Minibinder variants against a HupH domain protein

The target is the HupH hydrogenase expression protein C-terminal domain-containing protein from Pseudomonadota.

Target sequence: MPSINSDDEPWRGNALPLLNEIRHALEQLLSSGETTVIDLGALPMGPQDEAELLAALGTGEVDATINAGGPSSVRETAFHGVWLVTHRNELDEIVARFVEVAFVPELLMSQPEDVADSIAALAKNLGVEQNIRK

Starting binder sequence: GPDGEYILRVPYHLELGGRPYEVVIQFRRELEPSDTEATVAERDREAEVRASSLARKMVRVVARLQRQ

Predicted structure:
């Protein structure tokens, strides 16, 4: 029955190749610190394939949502370092979805401007009034 | 519901540059057989401290992206 052996057809858009890509991205993250972002909307995947991928990734500890003209969320998957990022519009429709492989996803990272502010604030608290210009 | 699992939900209403932001940080937690009331309370308090930091960081990132 040739339809039963459709797993021999390499054209499919199922979750397995993406899960392997995510595994390689985790190896790269651990070895070099390089992060990876996979735009799920840019892939030739149907809703069923996406659902299978999301089910396989599962759910971890942290789920953070911010509402700023539409909800954006970052959710930890069951695999440390693998994050699901979802952006919705004001009609609660998904407009973008990413898998981000990183120790800390972009939405939760301290930004350089914030770090610079912290240097100045800590120096003031310690009484080290260095002339931090510009 | 499932024994030994709960959701710690920490909502924030923050303002940056005169704009209001709503952030909700959720932690899926497990109760371990060795947990006491004190260990759970301490763990929840530590998570709430983390949530405050995460919420503020998230607001700053989103605010910066909206300026683009």
């Amino acid at each position: 029955m040739p339809s039963i052996n459709s797993d021999d057809e390499p054209w499919r858009g199922n979750a397995l190749p993406l899960l392997n890509e995510i595994r390689h991205a985790l190896e790269q993250l651990l070895s070099s610190g390089e992060t990876t972002v996979i735009d799920l909307g840019a892939l030739p995947m149907g809703p069923q394939d996406e659902a299978e991928l999301l089910a396989a990734l599962g759910t971890g500890e942290v789920d953070a949502t911010i509402n700023a003209g539409g909800p954006s969320s970052v959710r930890e998957t069951a695999f440390h370092g693998v994050w699901l990022v979802t952006h919705r519009n004001e009609l609660d429709e998904i407009v973008a979805r990413f898998v981000e492989v990183a120790f800390v996803p972009e939405l939760l990272m301290s930004q350089p401007e914030d770090v610079a502010d912290s240097i100045a604030a800590l120096a003031k608290n310690l009484g080290v009034e260095q002339n931090i210009r510009k | 519901g499932p024994d030994g699992e709960y959701i710690l939900r920490v909502p924030y209403h923050l303002e940056l540059g005169g704009r209001p932001y709503e952030v909700v940080i959720q932690f899926r937690r497990e109760l371990e057989p060795s947990d006491t009331e004190a260990t759970v309370a301490e763990r929840d308090r530590e998570a709430e401290v983390r949530a405050s930091s995460l919420a503020r960081k998230m607001v700053r990132v989103v605010a910066r992206l909206q300026r683009q």

The structures and binding outcomes described here are all computed predictions rather than measurements.

Design 1 makes the edits M58F, V61L and V62D in the helix of the starting binder, the first baseline, and predicted binding is greatly reduced. In the baseline, Met58 lies against target Ala64, Thr65, Ile66 and Leu108, Val61 meets target Leu107 and Gln111, and Val62 touches target Ile66. The variant cannot be placed reliably, so its contacts are unknown. Extra bulk and a charge on this mostly nonpolar surface are both plausible causes. The baseline stays.

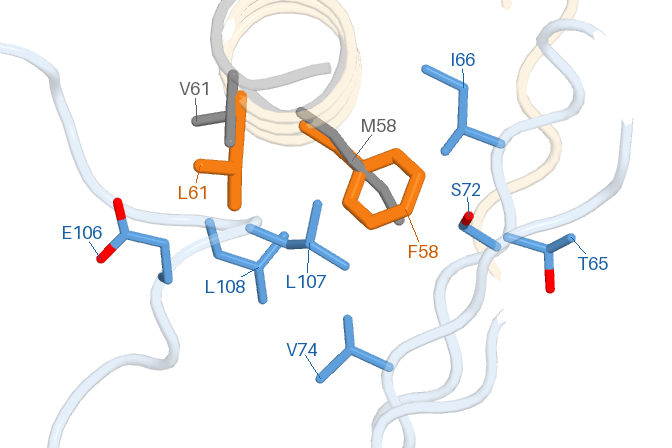
M58F and V61L are overlaid on the earlier pose near target Ile66, Leu107 and Leu108, with old side chains gray, new ones orange and target residues blue. The close-ups each come from a single predicted structure, whose polar contacts are dashed; some don't hold up in repeat predictions, and the text doesn't count them.

Design 2 makes the helix edit V61N, and predicted affinity rises sharply. Asn61 keeps valine's contacts with target Leu107 and Gln111 and adds hydrogen bonds to the backbone of target Glu106, Leu107 and Met109. The amide probably satisfies exposed backbone groups that valine can only cover. This design becomes the baseline.

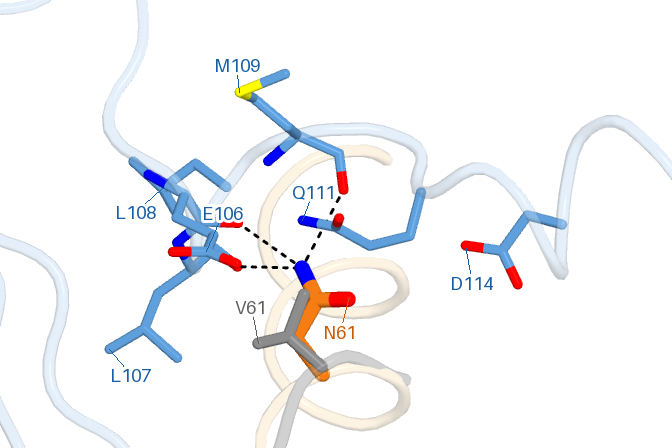
V61N is shown with target Glu106, Leu107, Met109 and Gln111.

Design 3 carries R28S, in the binder's second strand, and is predicted to destabilize the complex. Ser28 retains the main-chain hydrogen bond with target Glu61, but it loses arginine's packing against that residue and its hydrogen bond to the backbone of target Gly60. Serine is presumably too short to reach, and Arg28 stays.

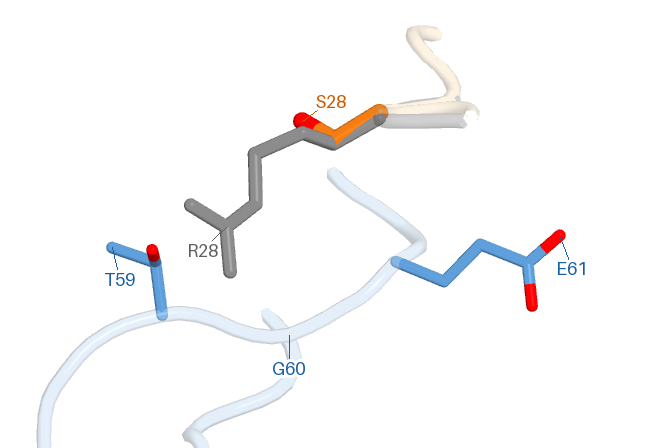
R28S is shown beside target Thr59, Gly60 and Glu61.

Design 4 combines R19T in the second strand with R60Y and Q66W in the helix. Predicted affinity falls steeply. Position 19 has no lasting target contact in either form. Arg60 grazes target Asp114, and the uncharged tyrosine loses that contact. Gln66 hydrogen-bonds to the backbone of target Ala68, whereas tryptophan only brushes that residue. The helix edits look the likelier causes, although neither is isolated. The baseline is kept.

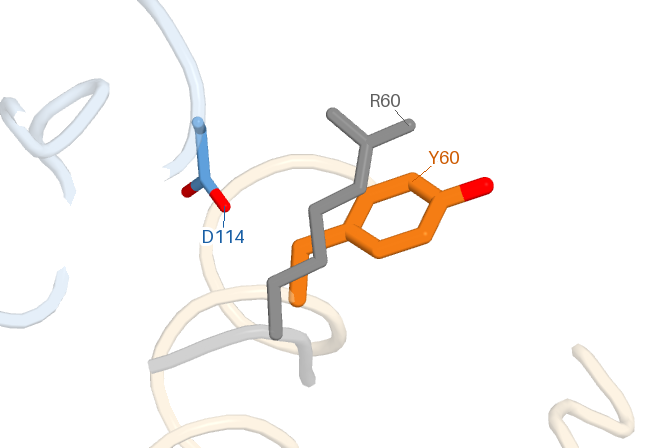
R60Y is shown with target Asp114.

With I25L in the second strand and M58Q and V59P in the helix, design 5 is predicted to destabilize the complex severely. In the baseline, Ile25 rests against target Ala64, Met58 spans the patch formed by target Ala64, Thr65, Ile66 and Leu108, and Val59 touches target Ile66. No dependable binding arrangement emerges for the variant. Proline may disrupt the helix, and glutamine may be too polar for the patch, but their effects cannot be separated. None of the edits is kept.

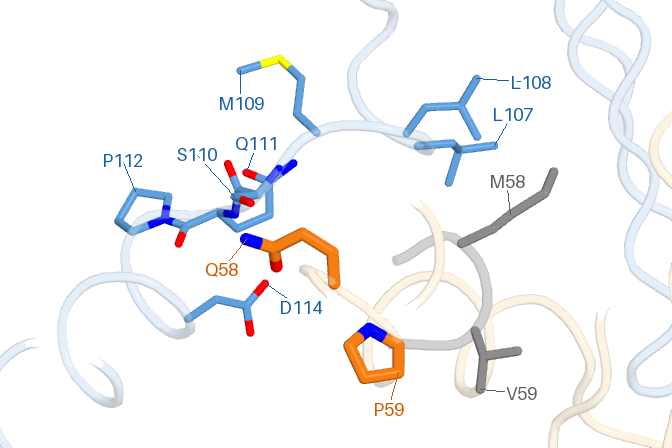
M58Q and V59P are overlaid on the earlier pose near target Leu107, Leu108 and Met109.

Design 6 makes V24D in the second strand, S34G in a loop and N61V in the helix, and predicted binding is much reduced. Asp24 keeps the main-chain pairing with target Thr65, and position 34 has no steady contact before or after. Val61 still meets target Leu107 and Gln111 but cannot make asparagine's hydrogen bonds, and a new contact between binder Met58 and target Leu107 does not compensate. Given design 2, the return to valine probably explains much of the drop. The baseline holds.

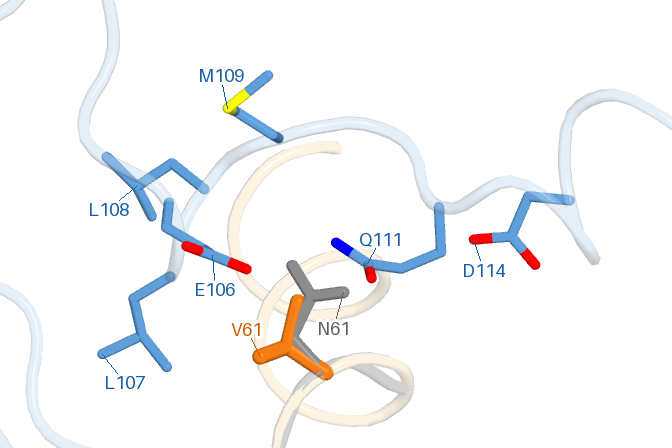
N61V is shown among target Glu106, Leu107, Met109 and Gln111.

Design 7 makes E22D in the second strand, and predicted binding is essentially unchanged. Both residues pair with target Asn67 through the main chain, an interaction that does not need the longer side chain. The baseline keeps Glu22.

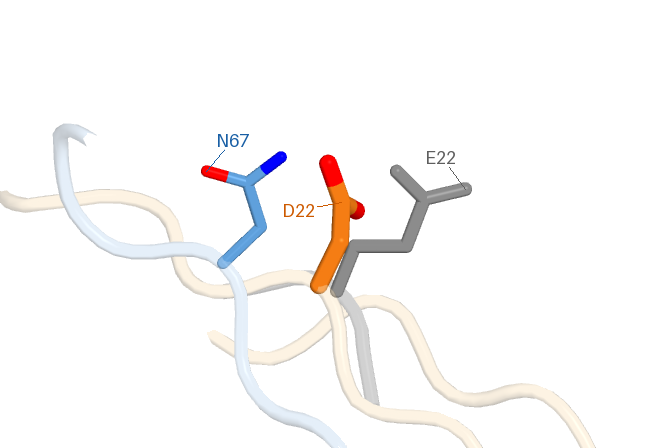
E22D is shown next to target Asn67.

Design 8 introduces R28G, and predicted affinity falls sharply. The main-chain bond to target Glu61 survives, but arginine's other contacts with target Gly60 and Glu61 go. Binder Phe27 also loses its contact with target Glu61, and binder Arg29 its salt bridge to it. The loss exceeds that with serine, perhaps because flexible glycine loosens this end of the strand as well as removing the side chain. Arg28 remains.

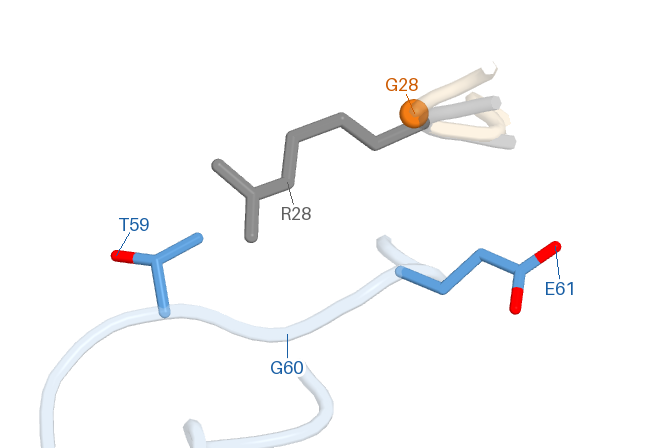
R28G is shown with target Thr59, Gly60 and Glu61.

The helix edit K57N, in design 9, is predicted to stabilize the complex. Lys57 simply leans against target Leu108. Asn57 touches target Leu108 and Met109, and forms hydrogen bonds to the Leu108 backbone and to target Ser110. As at position 61, one helical turn away, a short amide seems well matched to the polar groups where the target's helix gives way to a loop. The new baseline carries K57N and V61N.

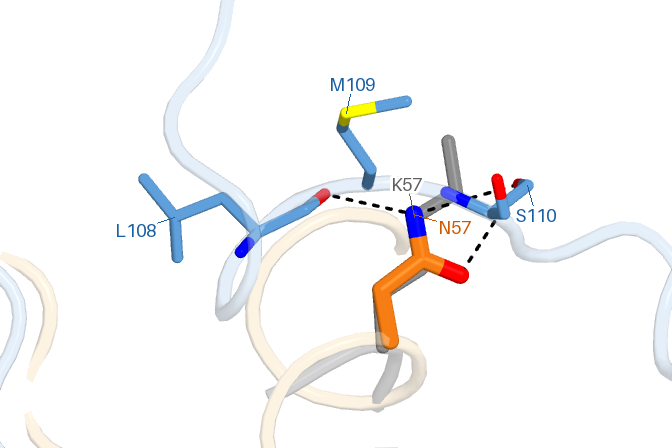
K57N is shown with target Leu108, Met109 and Ser110.

Design 10 applies E22D to this baseline, and predicted affinity stays about level. The main-chain hydrogen bond with target Asn67 again forms with either acidic residue. The edit is not carried forward.

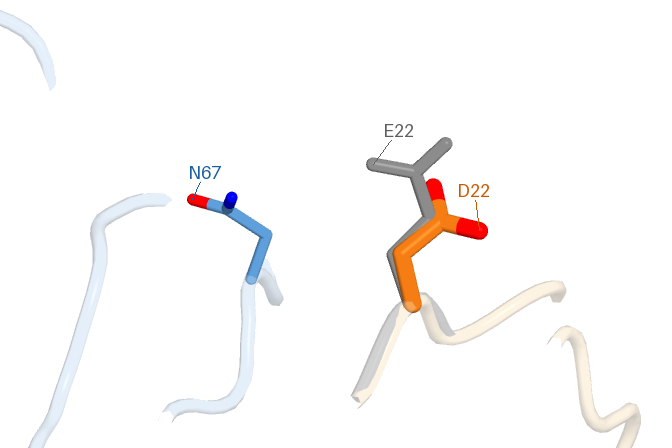
E22D is shown alongside target Asn67.

Design 11 makes V24T, leaving predicted binding about the same. Position 24 pairs with target Thr65 through its backbone in both designs. Threonine shares valine's branched, strand-favoring shape, and its hydroxyl gains no target contact. Val24 stays.

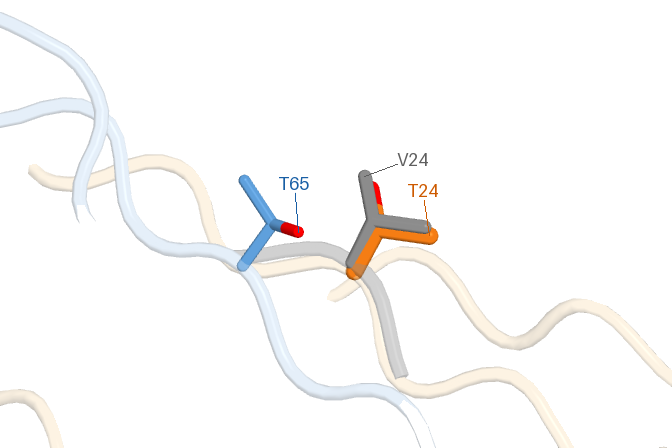
V24T is shown beside target Thr65.

Design 12 combines Y6R in the first strand, E22D in the second and A47N in the helix, and predicted binding is improved. Position 6 makes no steady target contact as either residue, and position 22 keeps its pairing with target Asn67. Asn47 just reaches target Glu61, which alanine does not, while binder Arg29 loses its salt bridge to that glutamate. These contacts do not explain the gain. All three edits enter the baseline.

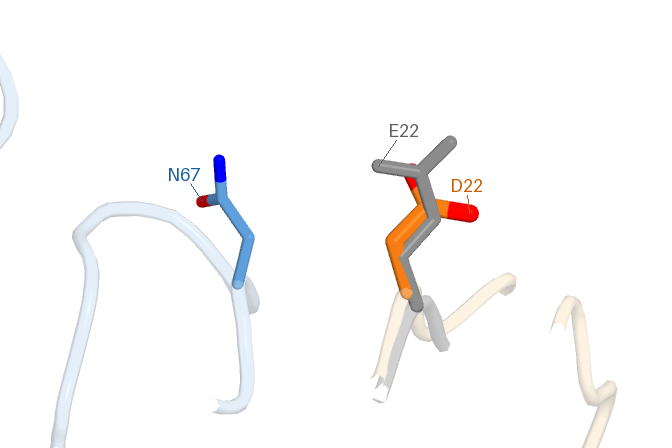
The E22D edit is shown with target Asn67.

Design 13 makes the reverse edit D22E, and predicted affinity hardly moves. The backbone pairing with target Asn67 persists, and binder Arg28 picks up a hydrogen bond to the backbone of target Thr59 without evident benefit. This suggests that the gain in design 12 comes from Y6R, A47N or both. The baseline keeps Asp22.

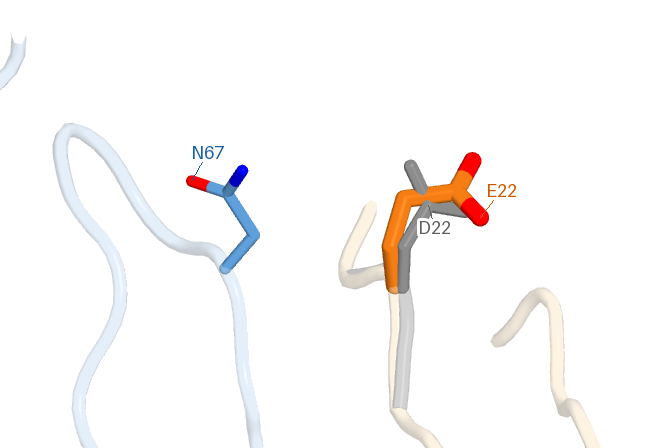
D22E is shown next to target Asn67.

Design 14 places R43Y, M58V and R60E in the helix, and predicted binding is reduced. Tyr43 gains a hydrogen bond to target Glu61, where arginine has no lasting contact. Val58, however, reaches only target Ile66, giving up Ala64, Thr65 and Leu108. Glu60 replaces arginine's salt bridge to target Asp114 with a nearby negative charge. Poorer filling of the patch and charge repulsion probably outweigh the new bond, in unknown proportions. The baseline stands.

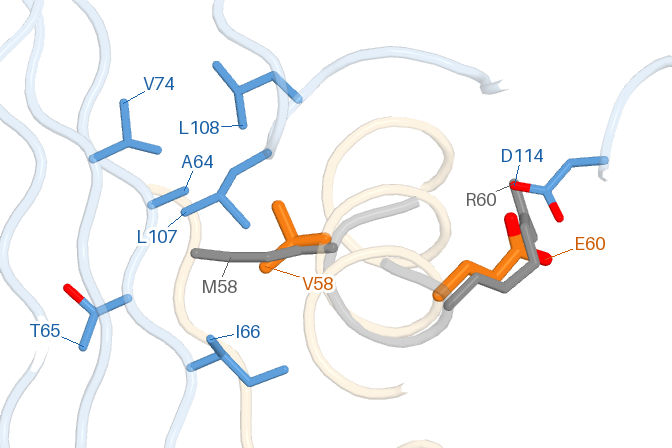
M58V and R60E are shown with target Ala64, Ile66, Leu108 and Asp114.

Design 15 carries R28P and is predicted to destabilize the complex strongly. In this baseline, Arg28 holds target Glu61 through a main-chain hydrogen bond. Proline touches the glutamate but loses that bond, and an added contact between binder Asn57 and target Ser110 does not make up for it. With no backbone NH and a rigid ring, proline likely spoils the strand pairing. The edit is dropped.

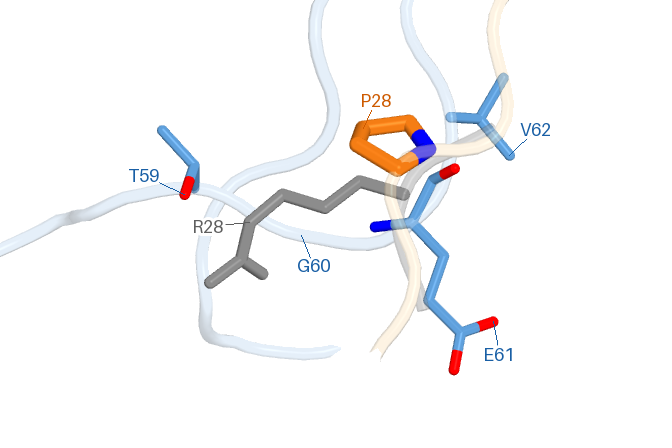
R28P is shown near target Gly60, Glu61 and Val62.

Design 16 joins P20R and Q26I in the second strand with M58R in the helix, and predicted affinity falls a long way. In the baseline, Pro20 lightly touches target Asn67, Gln26 pairs with and lies against target Asp63, and Met58 covers the patch around target Ile66 and Leu108. The variant has no trustworthy placement on the target. Burying arginine's charge in that patch is a likely cause, though the strand edits may contribute. The baseline is retained.

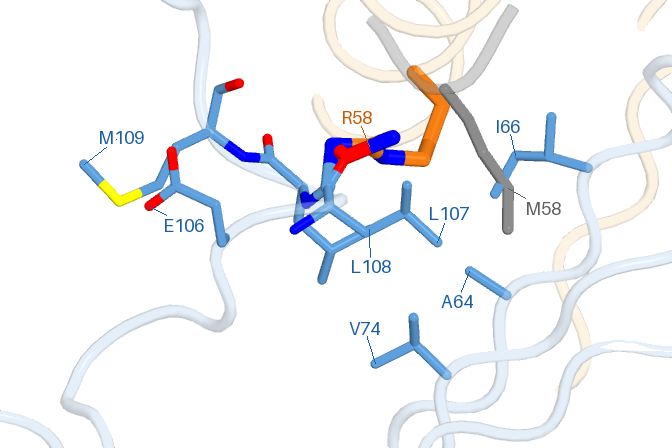
M58R is overlaid on the earlier pose near target Ala64, Ile66, Val74 and Leu108.

Design 17 makes the helix edits T39E, N47R and M58L, and predicted binding is about unchanged. Position 39 has no persistent target contact either way. Arg47 turns asparagine's light touch on target Glu61 into a salt bridge, but binder Arg50 loses its own, so one may simply replace the other. Leu58 keeps target Ala64, Ile66 and Leu108 and trades Thr65 for Leu107, suggesting that leucine can stand in for methionine, at least alongside these edits. The baseline stays.

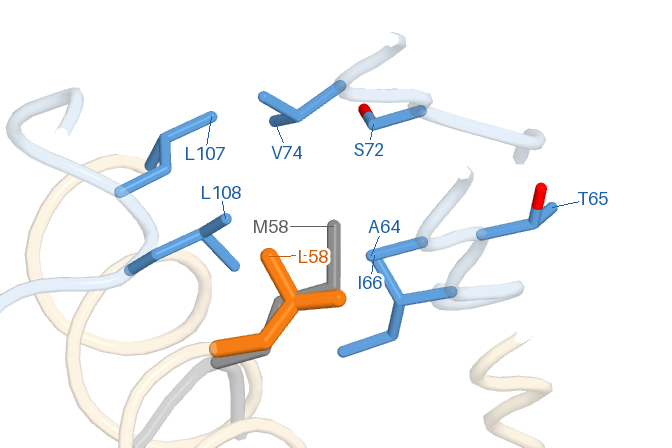
M58L is shown among target Ala64, Ile66, Leu107 and Leu108.

The best design overall is design 12, which carries Y6R, E22D, A47N, K57N and V61N. Its predicted binding is far better than that of the start, and its interface is modelled with confidence.

Final binder sequence: GPDGERILRVPYHLELGGRPYDVVIQFRRELEPSDTEATVAERDRENEVRASSLARNMVRNVARLQRQ

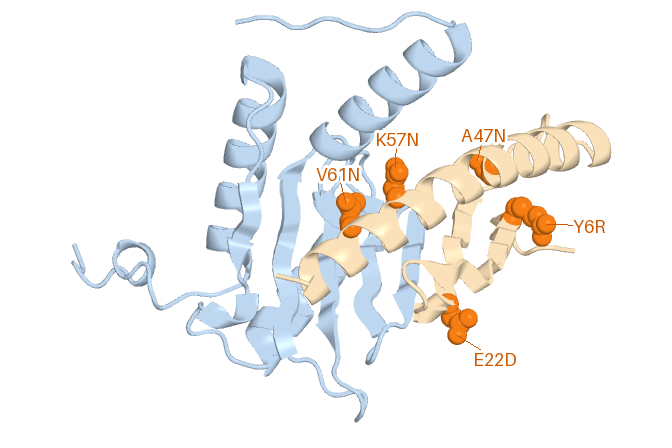
The whole final complex is shown with the target pale blue, the binder pale orange and the side chains that differ from the start as orange spheres.

The predictions favor a binder that lays a strand alongside the target's, with binder positions 22, 24, 26 and 28 pairing through the backbone with target Asn67, Thr65, Asp63 and Glu61. Conservative changes are tolerated at 22 and 24. Position 28 does best with arginine, worse with serine and far worse with glycine or proline.

Beside this pairing, they favor nonpolar side chains over target Val62, Ala64, Ile66 and Leu108, supplied by binder Tyr21, Val23, Ile25, Phe27, Met58, Val59 and Val62. Position 58 appears to suit methionine or leucine. Designs with an aromatic, small, polar or charged residue there all fare worse, though each also carries other edits.

The clearest predicted gains come from asparagine at binder positions 61 and, to a lesser degree, 57, whose amides bond to the target stretch from Glu106 to Gln111, largely through its backbone. At the edges, binder Arg50, Arg60 and Arg64 complement the acidic target residues Glu61, Glu113 and Asp114, and binder Gln66 bonds to the backbone of target Ala68. On the weaker evidence of combined edits, the predictions also argue against an acid at 60 or 62, proline at 59 and aromatic replacements at 60 and 66.